The target is a GreA/GreB transcription elongation factor C-terminal domain-containing protein from Spirochaetales.

Target sequence: MVANLHLRDYVRLNMEYNIRTFNSHDIKRIRGFLDLATDSKKGERYKSLVRLKNDLAYADIVLPEEMPGNVVTMNSRIRIDNASSKGTEEITLVFPQEADYNQGKVSLLAPLGAALLGCRQGDTVTYIAPGGEVMVKIMEILYQPEANGDFTA

Starting nanobody, numbered sequentially along its chain: QVQLVESGGGSVQAGGSLRLSCAASGSTISIYRMGWYRQAPGKQRELVAAIFPDGKTYYADFVKGRFTISRDNAKNTVYLQMNSLKPEDTAVYYCKAQIPVEGLLIEIYDYWGQGTQVTVSS

Computed backbone of the complex, before any changes:
Amino acid sequence: MVANLHLRDYVRLNMEYNIRTFNSHDIKRIRGFLDLATDSKKGERYKSLVRLKNDLAYADIVLPEEMPGNVVTMNSRIRIDNASSKGTEEITLVFPQEADYNQGKVSLLAPLGAALLGCRQGDTVTYIAPGGEVMVKIMEILYQPEANGDFTA
Amino acid sequence: QVQLVESGGGSVQAGGSLRLSCAASGSTISIYRMGWYRQAPGKQRELVAAIFPDGKTYYADFVKGRFTISRDNAKNTVYLQMNSLKPEDTAVYYCKAQIPVEGLLIEIYDYWGQGTQVTVSS
């Protein structure tokens, strides 16, 4: 295992062979939101969404009851470490209509949400923020609906 | 409906090689995302490698260049060449066919083979 990841190497690995995992119940709805959000849109601020949409073509689709417990899924609550800030934070990844800044509910359509969805605990991902590219490590999945028997979330 | 039959499993010493085959019938594999998965005792099933209709491939990190997935559309068969085998590779290996997300996902989910045992002794 390489002890240090250079940002360029990390981005190349994630972009070229980024296999994300989705449950079969959510995939159509996720694609629907991505298609609408990327329709006629261009520019750097949509890069995470376009990347997620492109990654969808190579995704591993599993039944909700077969979802590995270490995958970030819709309505998962996770702890992340933002390399450009101090400390860790907890977020819940939600569908757009449930987004709420004050409760840490991050939309799958936000750059951070689009970067995290379908990735695994221990992964490092990047997204574009106003101040530039940000690296985020997925430290822990605190709650995953699938692991707790909730296959309709 | 697709039927998948794995073969080529068996016992081998560490450092050895095996070639798994997944023969398909009932439909051509050219339209499917084909994958190899493995499940060791007491562990969850995990993706090992995948090959897509456009020919692109994916390999799990633990493979580290030791395994190669390939497809022969004329024989309707997918292969997994496994080199430099380690005791940690001991598992039942399964072949899976799945229509890619670009296609219609609602009515067709997954087709699985019955699995083939691979045992690597130290």

All structures, and all verdicts on whether a swap strengthens, weakens or preserves binding, come from computation rather than measurement.

## Candidate 1: D54T and Y109F

The binder's Asp54, in CDR2, hydrogen-bonds to the target's Tyr58, while Tyr109, in CDR3, has no steady contact. With both swapped, predicted affinity falls. No reliable binding pose emerges. Losing the carboxylate at 54 may matter, but the two effects cannot be separated.

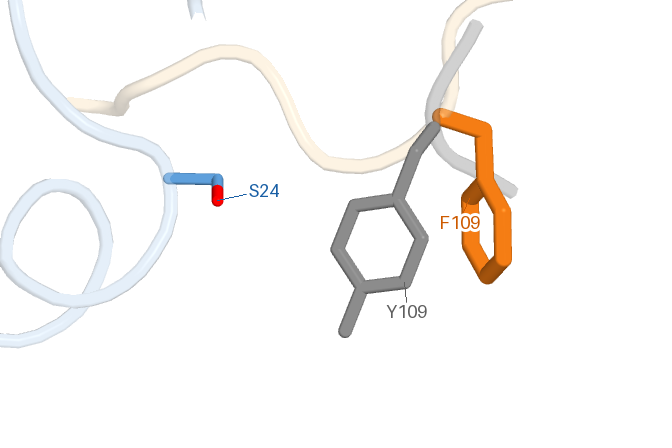
Y109F overlaid on the earlier pose near the target's Ser24, with old side chains gray, new ones orange and target residues blue. In every panel, a dashed line is a polar contact in that particular model; some don't hold up in repeat predictions, and the text doesn't count them.

## Candidate 2: Y109R

Here only Tyr109 changes, trading a ring with no lasting hold on the target for a positive charge. The modelled interaction gets weaker. The pose is again uncertain, and the contacts do not explain why.

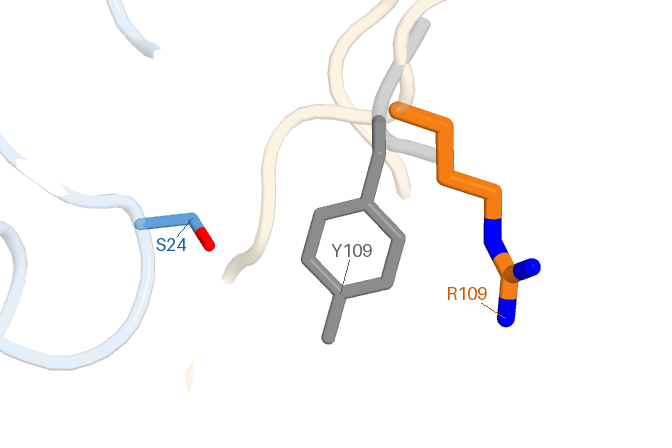
Y109R overlaid on the earlier pose near the target's Ser24.

## Candidate 3: D54E

This swap lengthens Asp54, the hydrogen-bond partner of the target's Tyr58, by one methylene. It is expected to hurt. The model cannot place the binder with confidence. Since the charge is preserved, aspartate's shorter reach may be what suits this position.

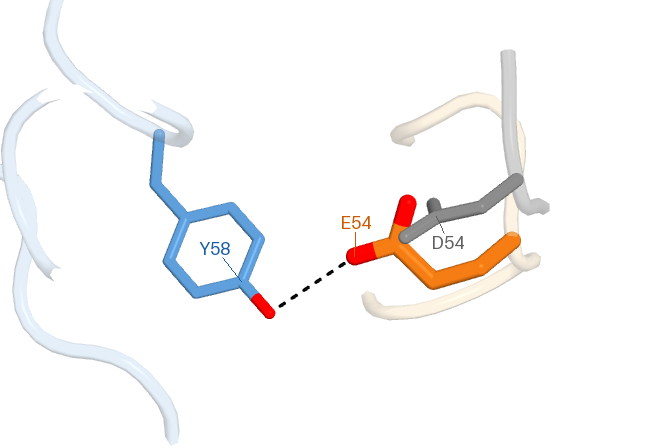
D54E beside the target's Tyr58.

## Candidate 4: Y58N and L105G

The binder's own Tyr58, in CDR2, rests on the target's Ile19, and Leu105, in CDR3, lies against Ile27. Shrinking both leaves predicted affinity about level, and the running best stays.

In a shifted pose, Asn58 still meets Ile19 and bonds to the backbone of the target's Tyr58, while Gly105 only grazes Lys28. The binder's Glu102 gains a salt bridge to Arg31, but its Arg33 loses one to Asp60, and its hold on Ile61 loosens. Gains and losses may cancel.

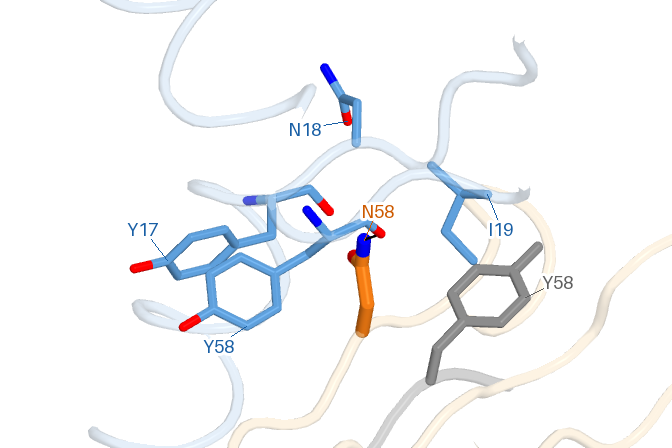
Y58N near the target's Tyr17, Asn18, Ile19 and Tyr58.

## Candidate 5: P100L

Pro100, in CDR3, makes no consistent contact with the target. With leucine there, predicted affinity rises, and this candidate becomes the running best.

Leu100 packs against the target's Ile61. The pose moves, and the binder's Asp61 forms a salt bridge with the target's Arg120. A larger hydrophobic side chain probably helps cover Ile61, though removing proline may also let the loop settle differently.

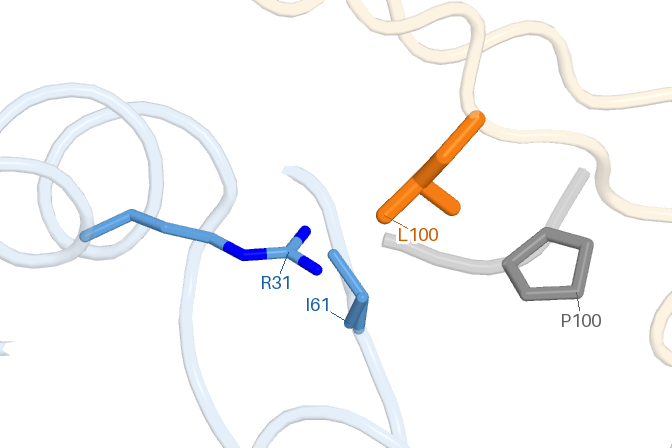
P100L near the target's Arg31 and Ile61, with the old binder overlaid on the new pose.

## Candidate 6: I106E

In the running best, CDR3's Ile106 leans on the target's Arg31. Glutamate makes the binder far less likely to bind, by the model. No dependable pose remains. Although an acid might seem a good partner for arginine, this site probably needs nonpolar packing along the helix.

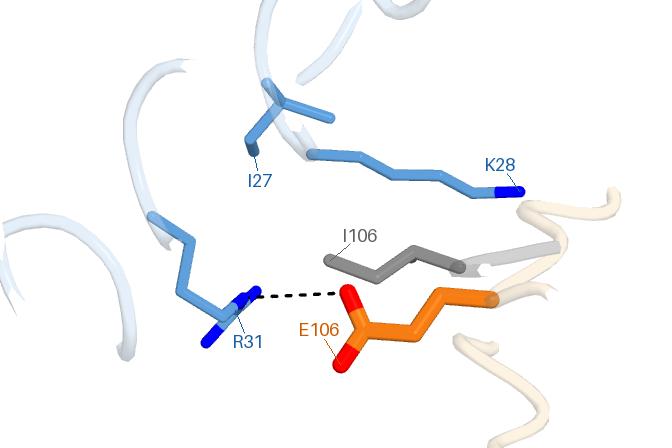
I106E near the target's Ile27, Lys28 and Arg31.

## Candidate 7: E102D

Glu102, in CDR3, is paired by charge with the target's Arg31. When it is shortened, predicted affinity decreases. Asp102 keeps the salt bridge, but the pose shifts and the binder's Asp61 parts from Arg120. Holding Arg31 with a shorter arm may pull the binder out of position.

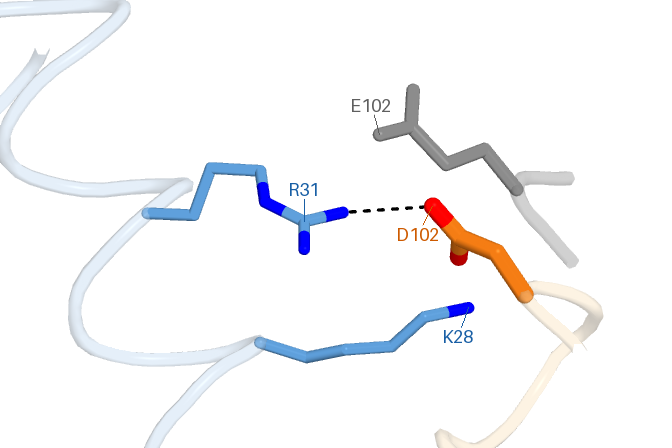
E102D near the target's Lys28 and Arg31.

## Candidate 8: K96M and E102A

The binder's Lys96, in CDR3, hydrogen-bonds to the backbone of the target's Ile61, and Glu102 bridges to Arg31. Together the swaps make the modelled interaction much weaker. The complex has no convincing pose. Neither new side chain can supply the former polar contact, but which loss matters more is unknown.

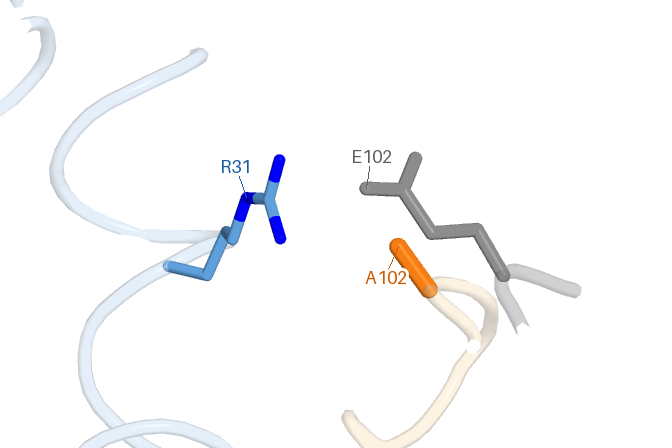
E102A overlaid on the earlier pose beside the target's Arg31.

## Candidate 9: D110R

Asp110, in CDR3, has no steady partner in the running best, though in the starting design it lies near the target's Glu66, another acid. Reversing its charge is expected to help, and the swap is carried forward.

Arg110 forms a salt bridge with Glu66, bonds to the Ile61 backbone and packs on Ile61 and Val62. As the pose adjusts, some packing on the target's Tyr58 and Asp60 goes, while the binder's Arg33 and Gln98 gain backbone bonds to Tyr58 and Ala59, respectively. Arginine's reach and complementary charge plausibly explain the gain.

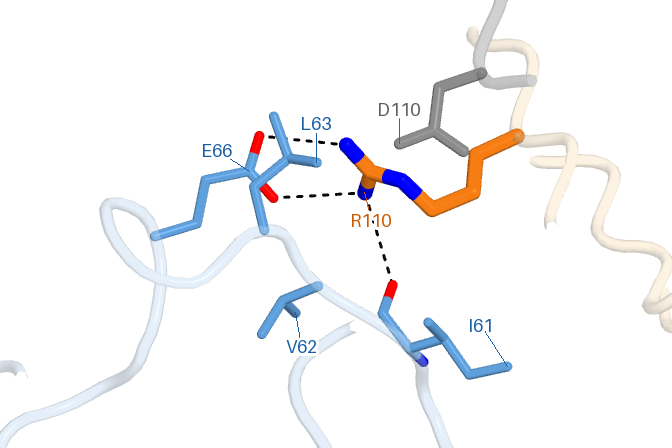
D110R near the target's Ile61, Val62, Leu63 and Glu66.

## Candidate 10: F52Q

Phe52, in CDR2, packs against the target's Tyr58. With glutamine in its place, predicted affinity falls. Gln52 still touches that residue and adds hydrogen bonds to its backbone and to Tyr17. The binder's Arg33 regains its Asp60 salt bridge but releases the Ala59 backbone. The new polar contacts apparently do not repay the loss of an aromatic ring.

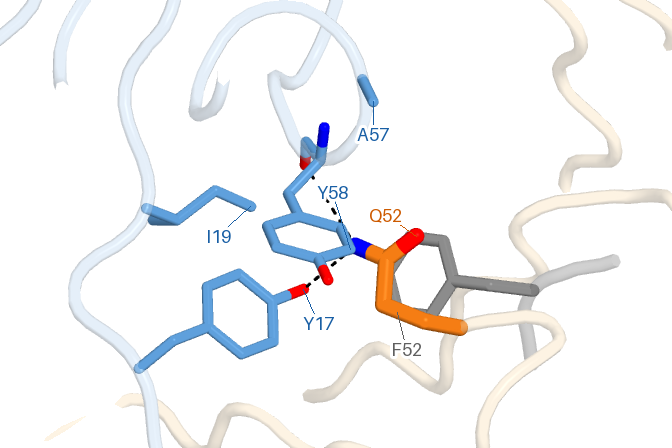
F52Q near the target's Tyr17, Ile19, Ala57 and Tyr58.

## Candidate 11: Y58N and E102I

The binder's Tyr58 now lies against the target's Asn18 and Ile19, and Glu102 pairs with Arg31. Swapping both weakens the modelled interaction. Asn58 retains only Ile19, and Ile102 packs on Arg31 without a salt bridge. Either loss could be responsible.

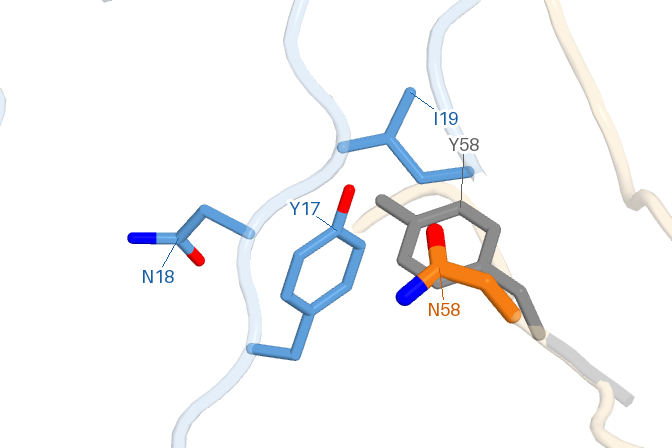
Y58N near the target's Tyr17, Asn18 and Ile19.

## Candidate 12: F52M

Methionine replaces the Phe52 ring that rests on the target's Tyr58. This binder is less likely to bind, by the model. Met52 keeps the contact, but the pose slips, costing Arg33 its bond to Ala59 and Arg110 its packing on Ile61. Taken with glutamine, this suggests that a rigid, flat ring matters beyond hydrophobicity alone.

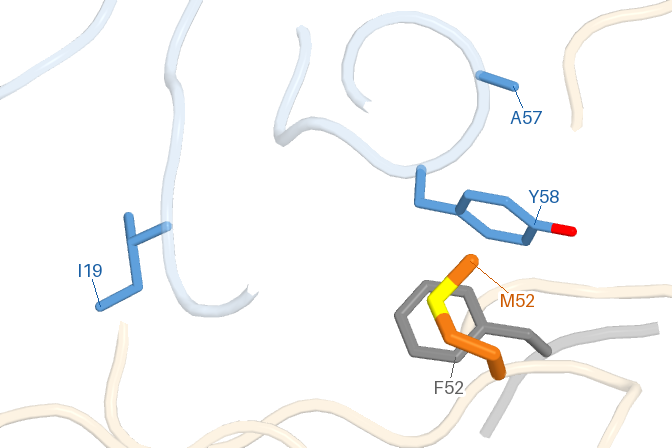
F52M near the target's Ile19, Ala57 and Tyr58.

## Candidate 13: R110N

The binder's Arg110 engages the target's Ile61, Val62 and Glu66. On changing it to asparagine, predicted affinity decreases. Asn110 preserves only the bond to the Ile61 backbone, which points to arginine's length and charge as the useful features.

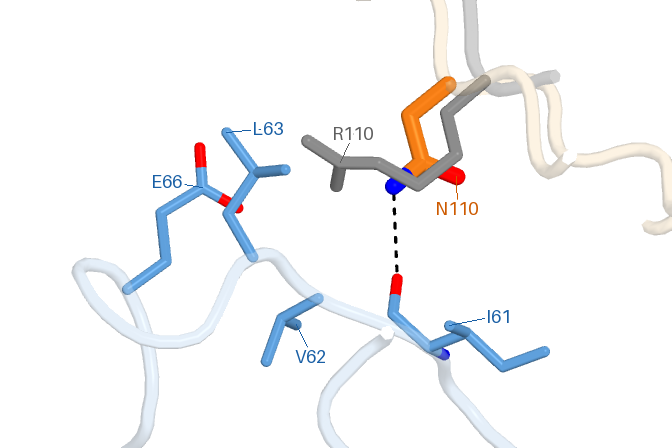
R110N near the target's Ile61, Val62, Leu63 and Glu66.

## Candidate 14: L100I

In the current pose, the binder's Leu100 touches the target's Leu56. Its isomer leaves the modelled interaction essentially unchanged, so leucine stays. Ile100 packs on Ile61 instead, suggesting that this hydrophobic patch accepts either branching pattern.

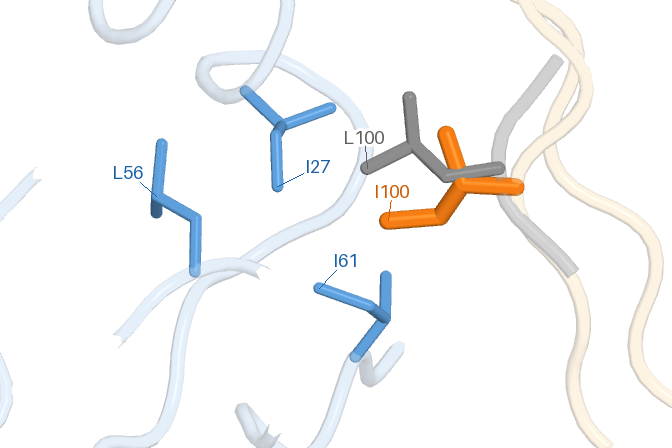
L100I near the target's Ile27, Leu56 and Ile61.

## Candidate 15: I99L and E102Y

In CDR3, Ile99 lacks a steady contact and Glu102 holds its salt bridge to the target's Arg31. With both swaps, predicted affinity increases, giving a new running best.

Leu99 also has no regular partner. Tyr102 packs against Arg31, Leu34, Lys53 and Leu56 and hydrogen-bonds to Asp35, while the binder's Ile108 and Arg110 give up packing on Ile27 and Ile61, respectively. A large ring with a polar tip may outweigh the lost salt bridge, although Leu99 could contribute by shaping the loop.

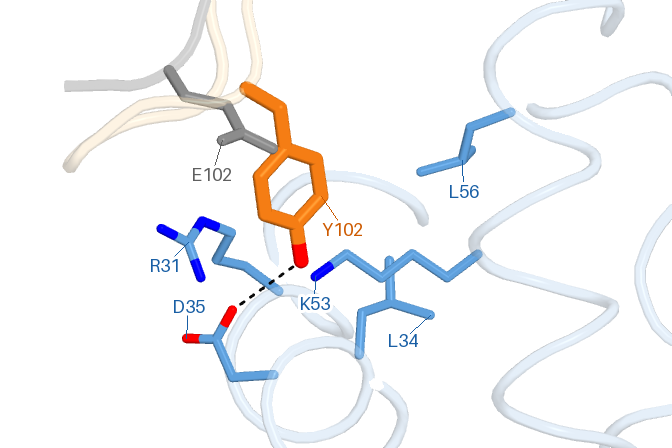
E102Y among the target's Arg31, Leu34, Asp35, Lys53 and Leu56.

## What the target wants

The best design overall is candidate 15, carrying I99L, P100L, E102Y and D110R. Its predicted affinity is far above that of the start, and its modelled interface is moderately confident.

Final sequence: QVQLVESGGGSVQAGGSLRLSCAASGSTISIYRMGWYRQAPGKQRELVAAIFPDGKTYYADFVKGRFTISRDNAKNTVYLQMNSLKPEDTAVYYCKAQLLVYGLLIEIYRYWGQGTQVTVSS

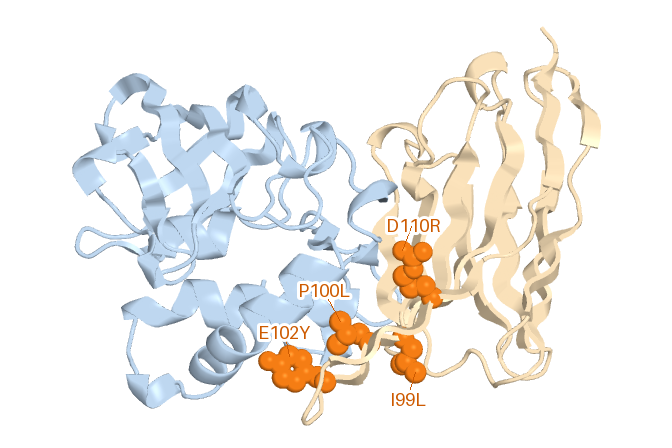
The final complex, with the target pale blue, the binder pale orange and side chains that differ from the start as orange spheres.

The predictions favor a polar grip on the target's stretch from Tyr58 to Ile61. The binder's Arg33, Lys96 and Gln98 bond to its backbone, and Lys96 and the framework's Tyr37 engage Asp60. Around the target's Tyr58, they favor an aromatic ring at binder position 52 and a short acid at 54, alongside Lys56.

In CDR3, the model prefers leucine or isoleucine at 100 against Ile61, hydrophobic Ile106 against Ile27 and Arg31, and a long, positive side chain at 110 facing Glu66. Tyrosine at 102, tested only together with Leu99, spans the helical surface from Arg31 to Leu56.

The predictions argue against glutamate at 106 above all, and against changing Lys96 and Glu102 together to nonpolar residues. They also disfavor flexible replacements for Phe52, a longer acid at 54, a shorter acid at 102, arginine at 109, and aspartate or asparagine at 110.